# Reshaping a nanobody's interface with a DUF1722 domain-containing protein

The starting design was a 123-residue nanobody modelled against a largely helical surface of a DUF1722 domain-containing protein from Lactobacillales. All structures and binding outcomes described here were predicted, not measured.

Target sequence: MSQWQQDWAYQKYWVMAHSQQHYNAIRQLARHNDWSATKQERYQQLLAEAEQITPTKATLTTAYQHVWGYFKKQCTLAEKQRYLNLLTNLTPAHDQLGPFLWQLTVKYEVAYLLASRLLRTFDQHENQR

Starting nanobody: DVQLVESGGGLVQPGGSLRLSCAASGFTYPPYSMGWFRQAPGKEREFIGGIILVGGRTYYAVSVKGRFTISRDNSKNTLYLQMNSLRPEDTAVYYCAAVVLLDEDGDSYTQYWGQGTLVTVSS

Backbone model:
């Protein structure tokens, strides 16, 4: 696993929350397993472009639905109902779903998500160093 | 092949300190992240903190924030947990964990666990 792949694992749901187009472009960039200095520059450019795109309800919904998939097999009925309610009321300005998904990430010990850029943004809100 | 071996546990008085180590070996690929969990008798295992190897960012559960510090020695492939101001409620078996990514997209991964090391905080 190369250094760019580890960075991509960190970034990918965050990029998806900002732009499906940029998420797809980075995946296409990685297709041939032949990473180069040119591809590294393009990768950084795509990340910088995604930084400039404001999340919408649609892009947040897509990212959060992918994150929810990590909990489907183990969540309680109450947690599923809360997820659906928070998803229905989701807007970029009033996002209670992200913090809830962070709580589930911690509860269910999903180490991949504990380290994900998107989920980490909700840890800093209350209890990060 | 892959092994995570915790060490440094023991008996300590309240207010005391311990440093735990997690020696990592047998990885074909560098870990994406490493972390510490603990399990007190009769309770479910809980996350206490971790580190993302790219960038070195650490993060902690509220219950240990300000008292515990996670660090890593890249040259020795060893994860550390410095525990200060220990309390009786910190008594638990402490487990090291590591995440290894299996593909270039990070869609597939494996999580490894150590055997645990016992920390007892008692007068």
């Amino acid at each position: 696993m190369s250094q760019w792949q580890q960075d991509w694992a960190y970034q990918k749901y965050w990029v998806m929350a900002h732009s499906q187009q940029h998420y797809n472009a980075i995946r296409q960039l990685a297709r041939h397993n032949d990473w180069s200095a040119t591809k590294q520059e393009r990768y950084q450019q795509l990340l910088a472009e995604a930084e400039q795109i404001t999340p919408t309800k649609a892009t947040l919904t897509t990212a959060y639905q992918h994150v929810w998939g990590y909990f489907k097999k183990q969540c309680t009925l109450a947690e599923k109902q809360r997820y659906l309610n928070l998803l229905t009321n989701l807007t970029p300005a009033h996002d209670q779903l992200g913090p809830f998904l962070w709580q589930l990430t911690v509860k269910y010990e999903v180490a991949y998500l504990l380290a994900s850029r998107l989920l980490r943004t909700f840890d800093q809100h209350e209890n990060q160093r | 092949d892959v092994q995570l071996v915790e060490s440094g546990g023991g008996l300590v008085q309240p207010g005391g300190s311990l440093r735990l180590s997690c020696a990592a070996s047998g990885f074909t690929y560098p870990p994406y992240s490493m972390g510490w969990f603990r399990q007190a008798p009769g309770k479910e295992r809980e996350f206490i903190g971790g580190i993302i190897l790219v960038g070195g960012r650490t993060y902690y559960a509220v219950s240990v924030k300000g008292r515990f510090t996670i660090s890593r020695d890249n040259s020795k492939n060893t994860l550390y947990l410095q525990m200060n101001s220990l309390r009786p409620e910190d008594t638990a078996v402490y487990y090291c964990a590591a995440v290894v990514l299996l593909d270039e997209d990070g869609d597939s991964y494996t999580q490894y666990w150590g055997q645990g090391t016992l920390v007892t905080v008692s007068s």

Residues are numbered sequentially along each chain, not by an antibody scheme.

All three binding loops reached the target. In CDR1, Tyr32 rested against target Gln6, Ala9 and Tyr112. In CDR2, Ile52 met target Tyr10 and Ala115, while Tyr59 lay against target Leu114, Ala115 and Arg120. CDR3 covered target Ala111 and Tyr112, and its Asp105 and Asp107 formed salt bridges with target Arg27 and Lys12, respectively. Framework residues Phe37, Arg45 and Phe47 gathered around target Glu109 and Leu114.

Each design was made by mutating the best design so far, and mutations were carried forward only when they improved on it.

## Nonpolar contacts across the loops

Pro30→Asn/Tyr59→Leu was expected to weaken the complex greatly. Binder Pro30 had only grazed target Met1, whereas Tyr59 had spanned target Leu114, Ala115 and Arg120. The mutant could not be placed reliably on the target. Losing a broad aromatic ring or a loop-stiffening proline could each be costly, and this design did not separate them.

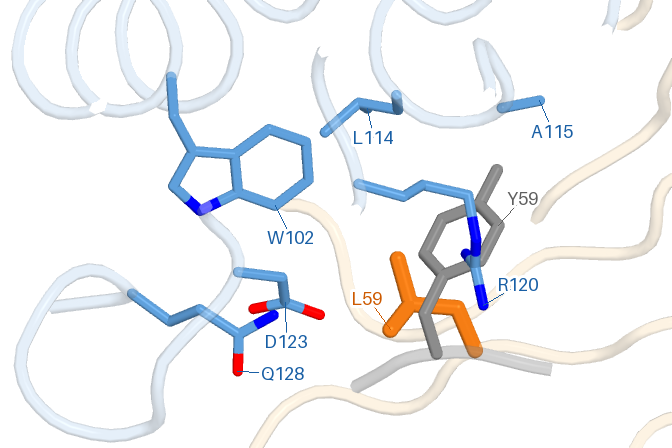
Tyr59→Leu is shown with the old side chain in gray, the new one in orange, and target residues including Leu114, Ala115 and Arg120 in blue. Only one of the repeated predictions is pictured each time, with dashes for its possible hydrogen bonds; the discussion ignores those that don't recur across predictions.

Relative to the starting design, Tyr32→Ser seemed to disfavor complex formation in the prediction. The tyrosine had fitted among target Gln6, Ala9 and Tyr112, and with serine no convincing arrangement emerged. Serine keeps a hydroxyl but probably lacks the reach and surface to bridge those residues.

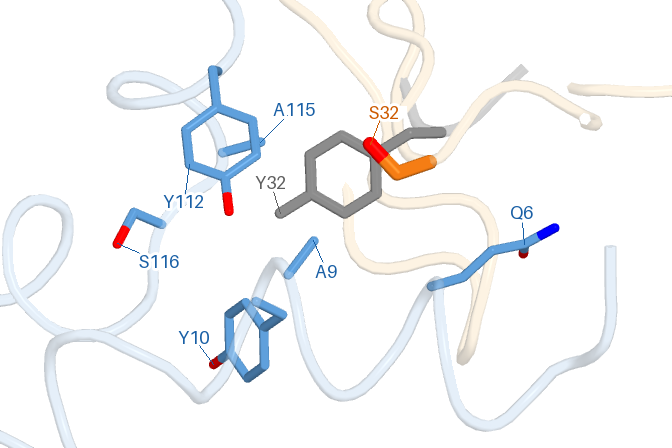
Tyr32→Ser is shown beside target Gln6, Ala9 and Tyr112.

With Tyr32→Met present, the binder's hold was predicted to loosen. Methionine is long and nonpolar, yet it gave no dependable model of the contact with target Gln6, Ala9 and Tyr112. This suggested that a flexible hydrophobic chain was a poor substitute for tyrosine's flat, hydroxyl-bearing ring.

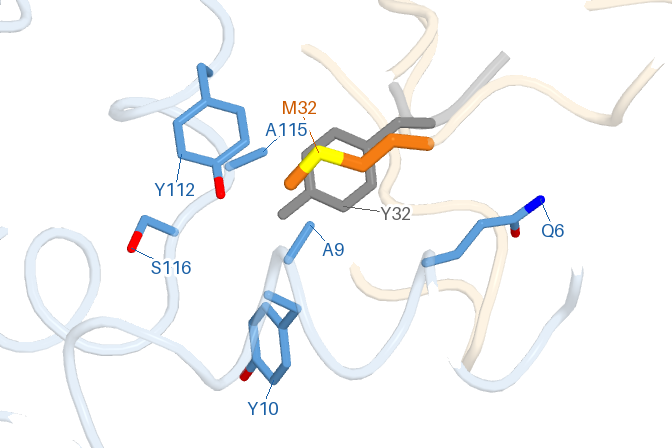
Tyr32→Met is shown among target Gln6, Ala9, Tyr10 and Tyr112.

Once Leu101→Phe was made, the modelled interaction was undermined. This CDR3 leucine had leaned on target Met1 and Tyr112, and the mutant's position on the target was uncertain. Both side chains are hydrophobic, so the larger, more rigid ring may simply have been a poorer shape for the site.

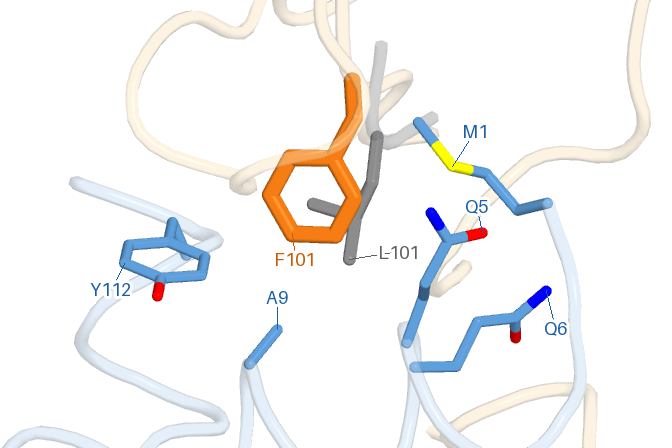
Leu101→Phe is shown near target Met1, Ala9 and Tyr112.

## Polar side chains facing the target's helices

Arg57→Thr kept predicted binding about steady. In the starting design this CDR2 arginine had no consistent partner, and threonine only brushed target Arg129. With little apparently lost or gained, arginine stayed.

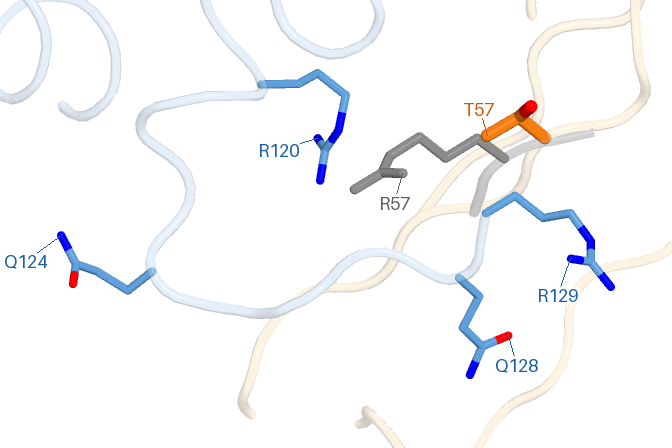
Arg57→Thr is shown with target Arg120, Gln124, Gln128 and Arg129.

Asp107→Asn was expected to leave the complex essentially unchanged. The salt bridge to target Lys12 became a hydrogen bond to the same lysine. A neutral acceptor of similar size thus seemed to serve as well as a negative charge, but it brought no advantage and was not kept.

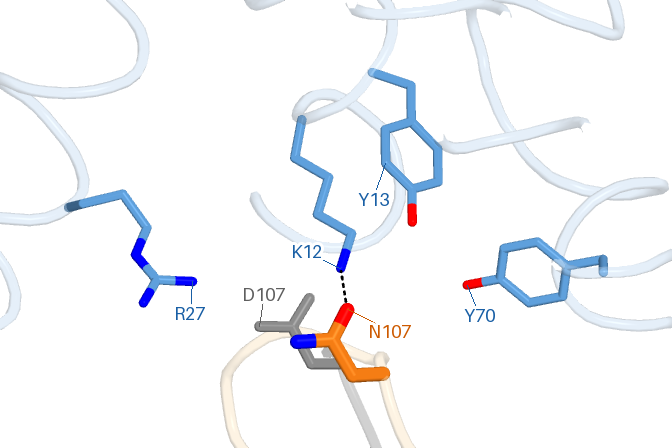
Asp107→Asn is shown with target Lys12, Tyr13, Arg27 and Tyr70.

Compared with the starting design, Ser33→Asn/Glu104→Ala was predicted to favor complex formation. Binder Ser33 had lacked a stable contact, whereas the longer asparagine donated a hydrogen bond to the backbone of target Ala111. Binder Glu104 had lain against target Trp4 and Gln5, while alanine only skimmed target Met1, Gln5 and Trp8. The gain could have come from a closer fit at position 33, from removing a charge beside a nonpolar ring, or from both. The pair was carried forward as the best design so far.

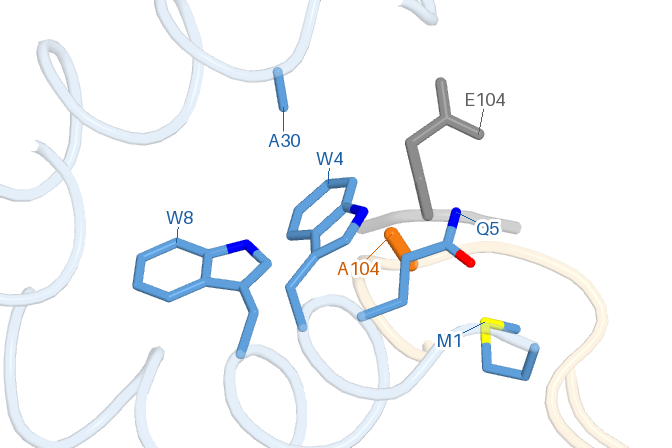
Glu104→Ala is shown beside target Met1, Trp4, Gln5 and Trp8.

With Asn33→Ala/Ala104→Pro in place, the computed hold on the target loosened. Alanine at binder position 33 gave up the hydrogen bond to target Ala111 and scarcely reached target Ala115. Proline kept the same faint contacts as Ala104, and binder Tyr32 gained packing against target Tyr10. The cost may have lain in the missing polar group or in proline's restriction of the CDR3 backbone.

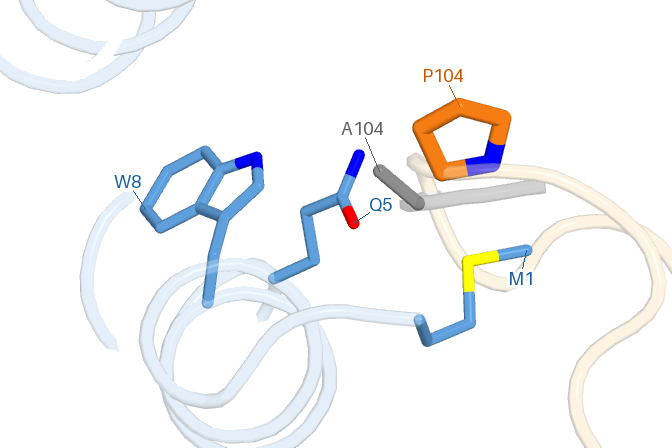
Ala104→Pro is shown near target Met1, Gln5 and Trp8.

## Around target Tyr10, Ala111 and Ala115

Once Asn33→Tyr/Gln111→Leu was introduced, the predicted interaction was severely undermined. Binder Asn33 had hydrogen-bonded to the backbone of target Ala111, and binder Gln111 to the backbones of target Glu109 and Ala111. No trustworthy bound arrangement remained. Leucine's side chain cannot form such bonds, and tyrosine may have been too bulky, though neither mutation was tested alone.

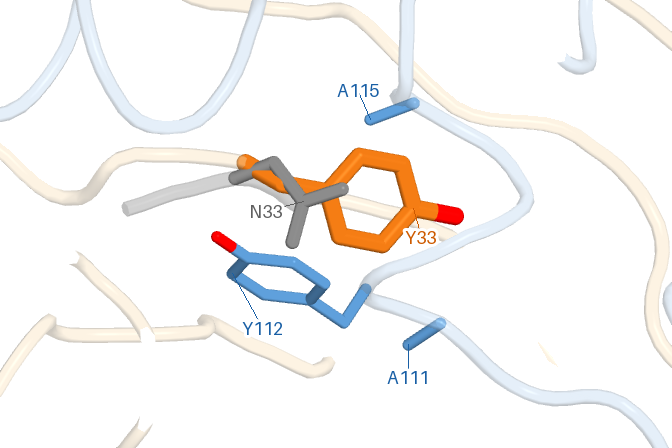
Asn33→Tyr is shown against target Ala111, Tyr112 and Ala115.

Tyr32→Phe/Arg57→Lys lowered predicted binding. In the best design so far, both original residues engaged target Tyr10: Tyr32 hydrogen-bonded to its backbone, and Arg57 now lay against it and formed a hydrogen bond too. Phenylalanine retained and even extended the ring's packing, and binder Asn33 gained contact with target Ala115, but lysine only grazed target Tyr10 and Glu126. Both hydrogen bonds were gone, and the added packing apparently did not make up for them.

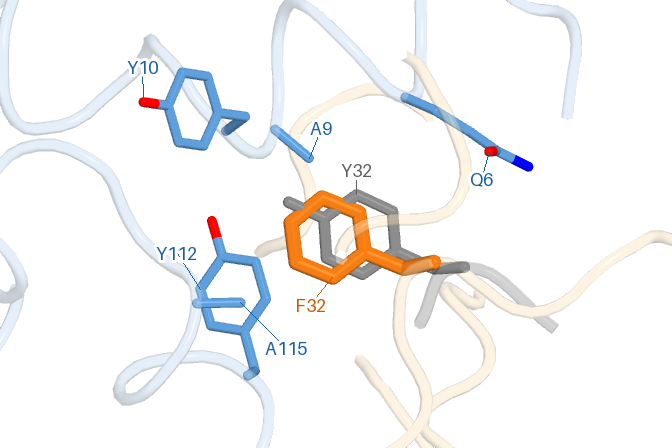
Tyr32→Phe is shown among target Gln6, Ala9, Tyr10, Tyr112 and Ala115.

Asn33→Asp was expected to leave the complex about as strong as before. Aspartate lost the hydrogen bond and sat only lightly against target Ala111 and Ala115, while the backbone of binder Gly106 switched its hydrogen bond from target Tyr70 to Tyr112. The asparagine's bond therefore appeared dispensable, and a compact polar shape may have mattered more. Asn33 was retained.

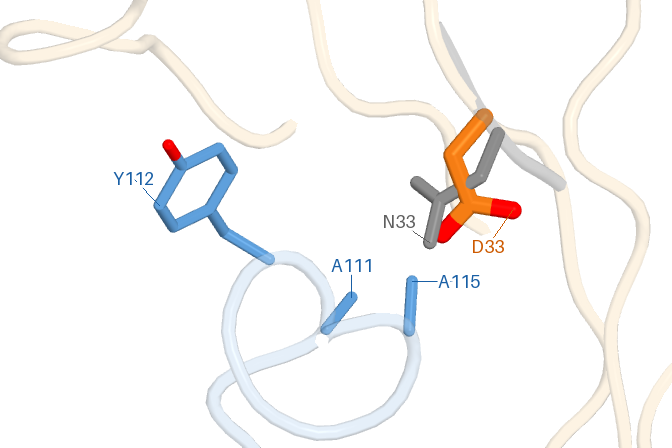
Asn33→Asp is shown beside target Ala111, Tyr112 and Ala115.

Relative to the best design so far, Arg57→Gly seemed to disfavor the modelled complex. Glycine kept neither the packing nor the hydrogen bond with target Tyr10, and binder Gly106 lost its bond to target Tyr70. Threonine had been tolerated here when arginine had no steady partner, so the value of this side chain may have depended on the surrounding design. Glycine's flexibility could also have unsettled CDR2.

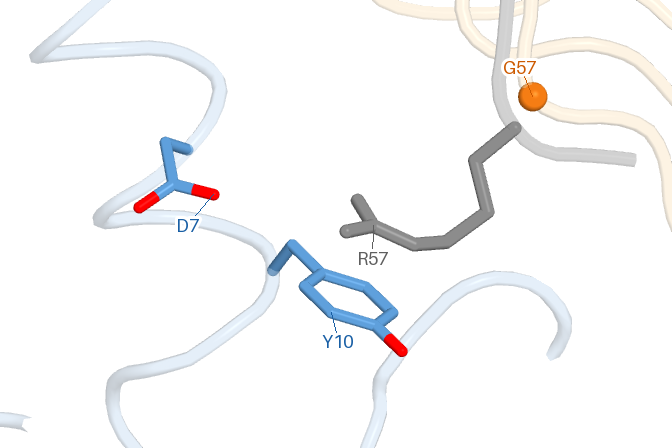
Arg57→Gly is shown with target Asp7 and Tyr10.

When Tyr32→Leu/Arg57→Phe was present, the binder's hold was predicted to loosen sharply. Neither new side chain could supply the hydrogen bonds that the old pair made to target Tyr10, and leucine also removed the ring lying on target Gln6, Ala9 and Tyr112. These were plausible causes, although the mutant yielded no reliable complex to inspect.

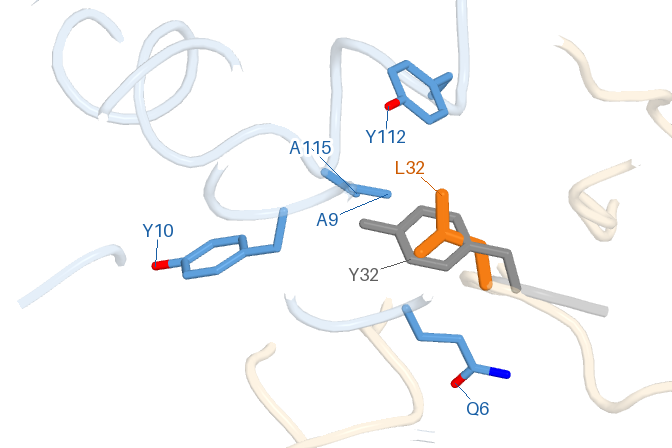
Tyr32→Leu is shown near target Gln6, Ala9, Tyr10 and Tyr112.

After Tyr32→Ile/Asn33→Ser was made, the computed interaction was greatly weakened. The original neighbors had tied CDR1 to the target backbone at Tyr10 and Ala111, and without them the binder found no well-defined placement. Serine had been compatible with a bound model in the starting design, which cast suspicion on the branched, nonaromatic isoleucine without isolating it.

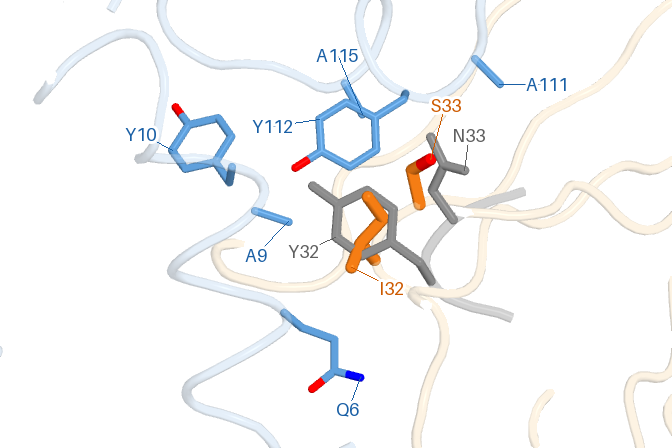
Tyr32→Ile/Asn33→Ser is shown with target Gln6, Tyr10, Ala111 and Tyr112.

Tyr59→Phe/Val99→Thr lowered predicted binding by a wide margin. Binder Tyr59 had rested on target Ala115 and Arg120, and Val99 on target Ala111 and Tyr112. The mutant could not be positioned with confidence. Threonine may have put a hydroxyl into a nonpolar contact, or the tyrosine hydroxyl may have been missed, but the contacts did not explain so large a loss.

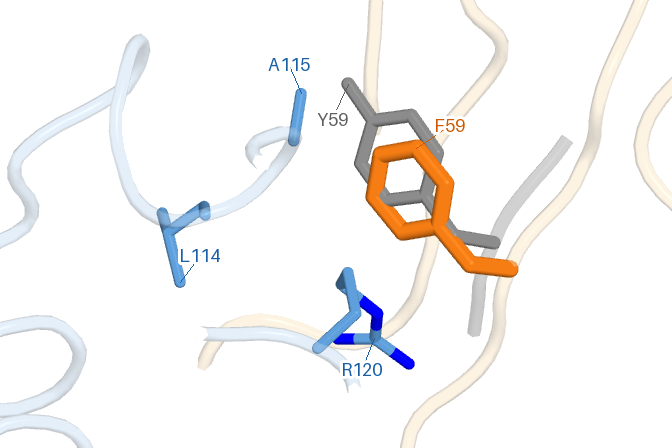
Tyr59→Phe is shown against target Leu114, Ala115 and Arg120.

Asn33→Trp/Val99→Arg was expected to weaken the complex severely. Both original residues had met target Ala111, and their replacements produced no credible binding arrangement. Two much larger side chains probably crowded this close approach, and arginine may also have buried a charge where valine had offered a nonpolar surface.

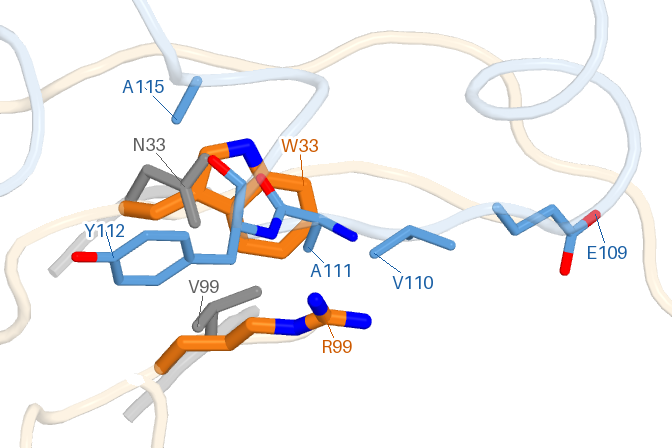
Asn33→Trp/Val99→Arg is shown with target Glu109, Ala111, Tyr112 and Ala115.

## CDR3 beside target Lys12, Arg27 and Tyr70

Against the best design so far, Tyr109→Asn was predicted to favor complex formation strongly. The binder's tyrosine had leaned on target Tyr70. Asparagine instead hydrogen-bonded to that residue and nestled against target Tyr112, although binder Gly106 lost its backbone bond to target Tyr70. A small amide seemingly suited the space by these two target tyrosines better than another large ring. This mutation joined Asn33 and Ala104 in the new best design so far.

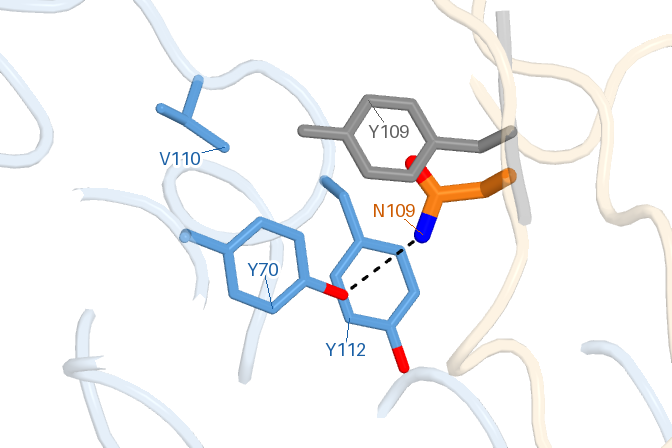
Tyr109→Asn is shown beside target Tyr70, Val110 and Tyr112.

With Asp105→Thr/Gly106→Ser added, the modelled hold loosened. Binder Asp105 had made a salt bridge with target Arg27 and a backbone hydrogen bond to target Lys12, whereas threonine merely brushed target Ala30. Gly106 had lightly touched target Lys12, Tyr70 and Tyr112, and serine kept only the lysine contact. Binder Ala104 gained packing against target Gln5, but the lost charge pair or a changed loop shape probably outweighed it. The pair was not kept.

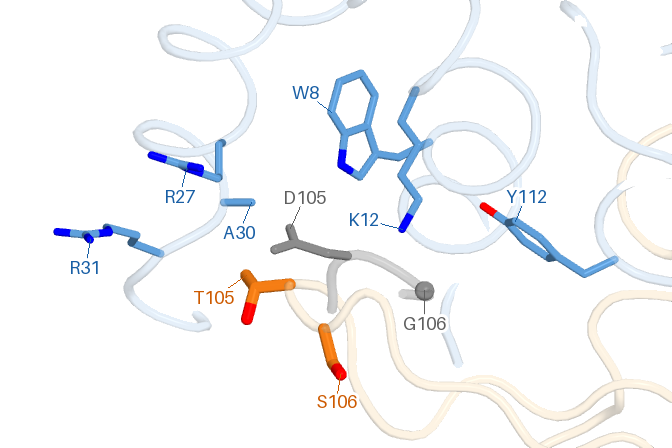
Asp105→Thr/Gly106→Ser is shown near target Lys12, Arg27, Ala30 and Tyr112.

## The interface as a whole

The best design overall carried Ser33→Asn/Glu104→Ala/Tyr109→Asn. It was predicted to bind far better than the starting nanobody, with moderate confidence in the modelled interface.

Final nanobody: DVQLVESGGGLVQPGGSLRLSCAASGFTYPPYNMGWFRQAPGKEREFIGGIILVGGRTYYAVSVKGRFTISRDNSKNTLYLQMNSLRPEDTAVYYCAAVVLLDADGDSNTQYWGQGTLVTVSS

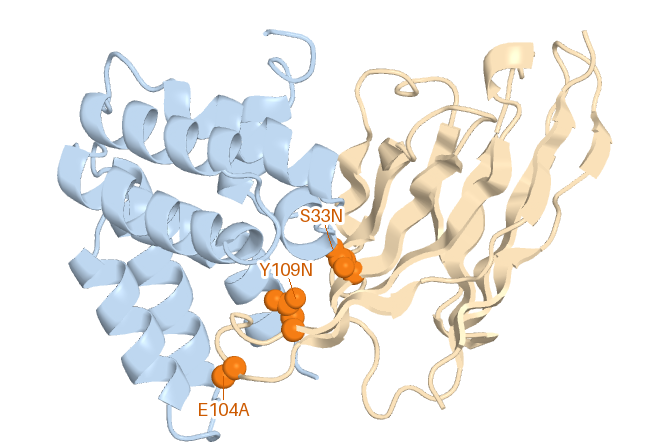
The final complex is shown with the target in pale blue, the binder in pale orange, and the side chains from Ser33→Asn/Glu104→Ala/Tyr109→Asn as orange spheres.

The predictions favored a binder with tyrosine at position 32, its ring against target Gln6, Ala9 and Tyr112 and its hydroxyl bonded to the backbone of target Tyr10. Beside it, position 33 suited a compact polar residue, asparagine or aspartate, in designs that also had alanine at 104. Arginine at 57 was worth keeping once it engaged target Tyr10. The clearest single gain came from a small amide at binder position 109, next to target Tyr70 and Tyr112.

The favored design also kept Tyr59, Val99 and Leu101 for packing, Gln111 for bonds to the target backbone, and Asp105 opposite target Arg27, followed by Gly106. Of these, only Leu101 was tested alone. Binder position 107 accepted either an acid or an amide facing target Lys12, and the framework contacts around target Glu109 and Leu114 were never varied. The predictions argued against replacing Tyr32, putting phenylalanine at 101 or glycine at 57, and making combined changes that crowded target Ala111 or stripped away the polar partners of target Tyr10 and Arg27.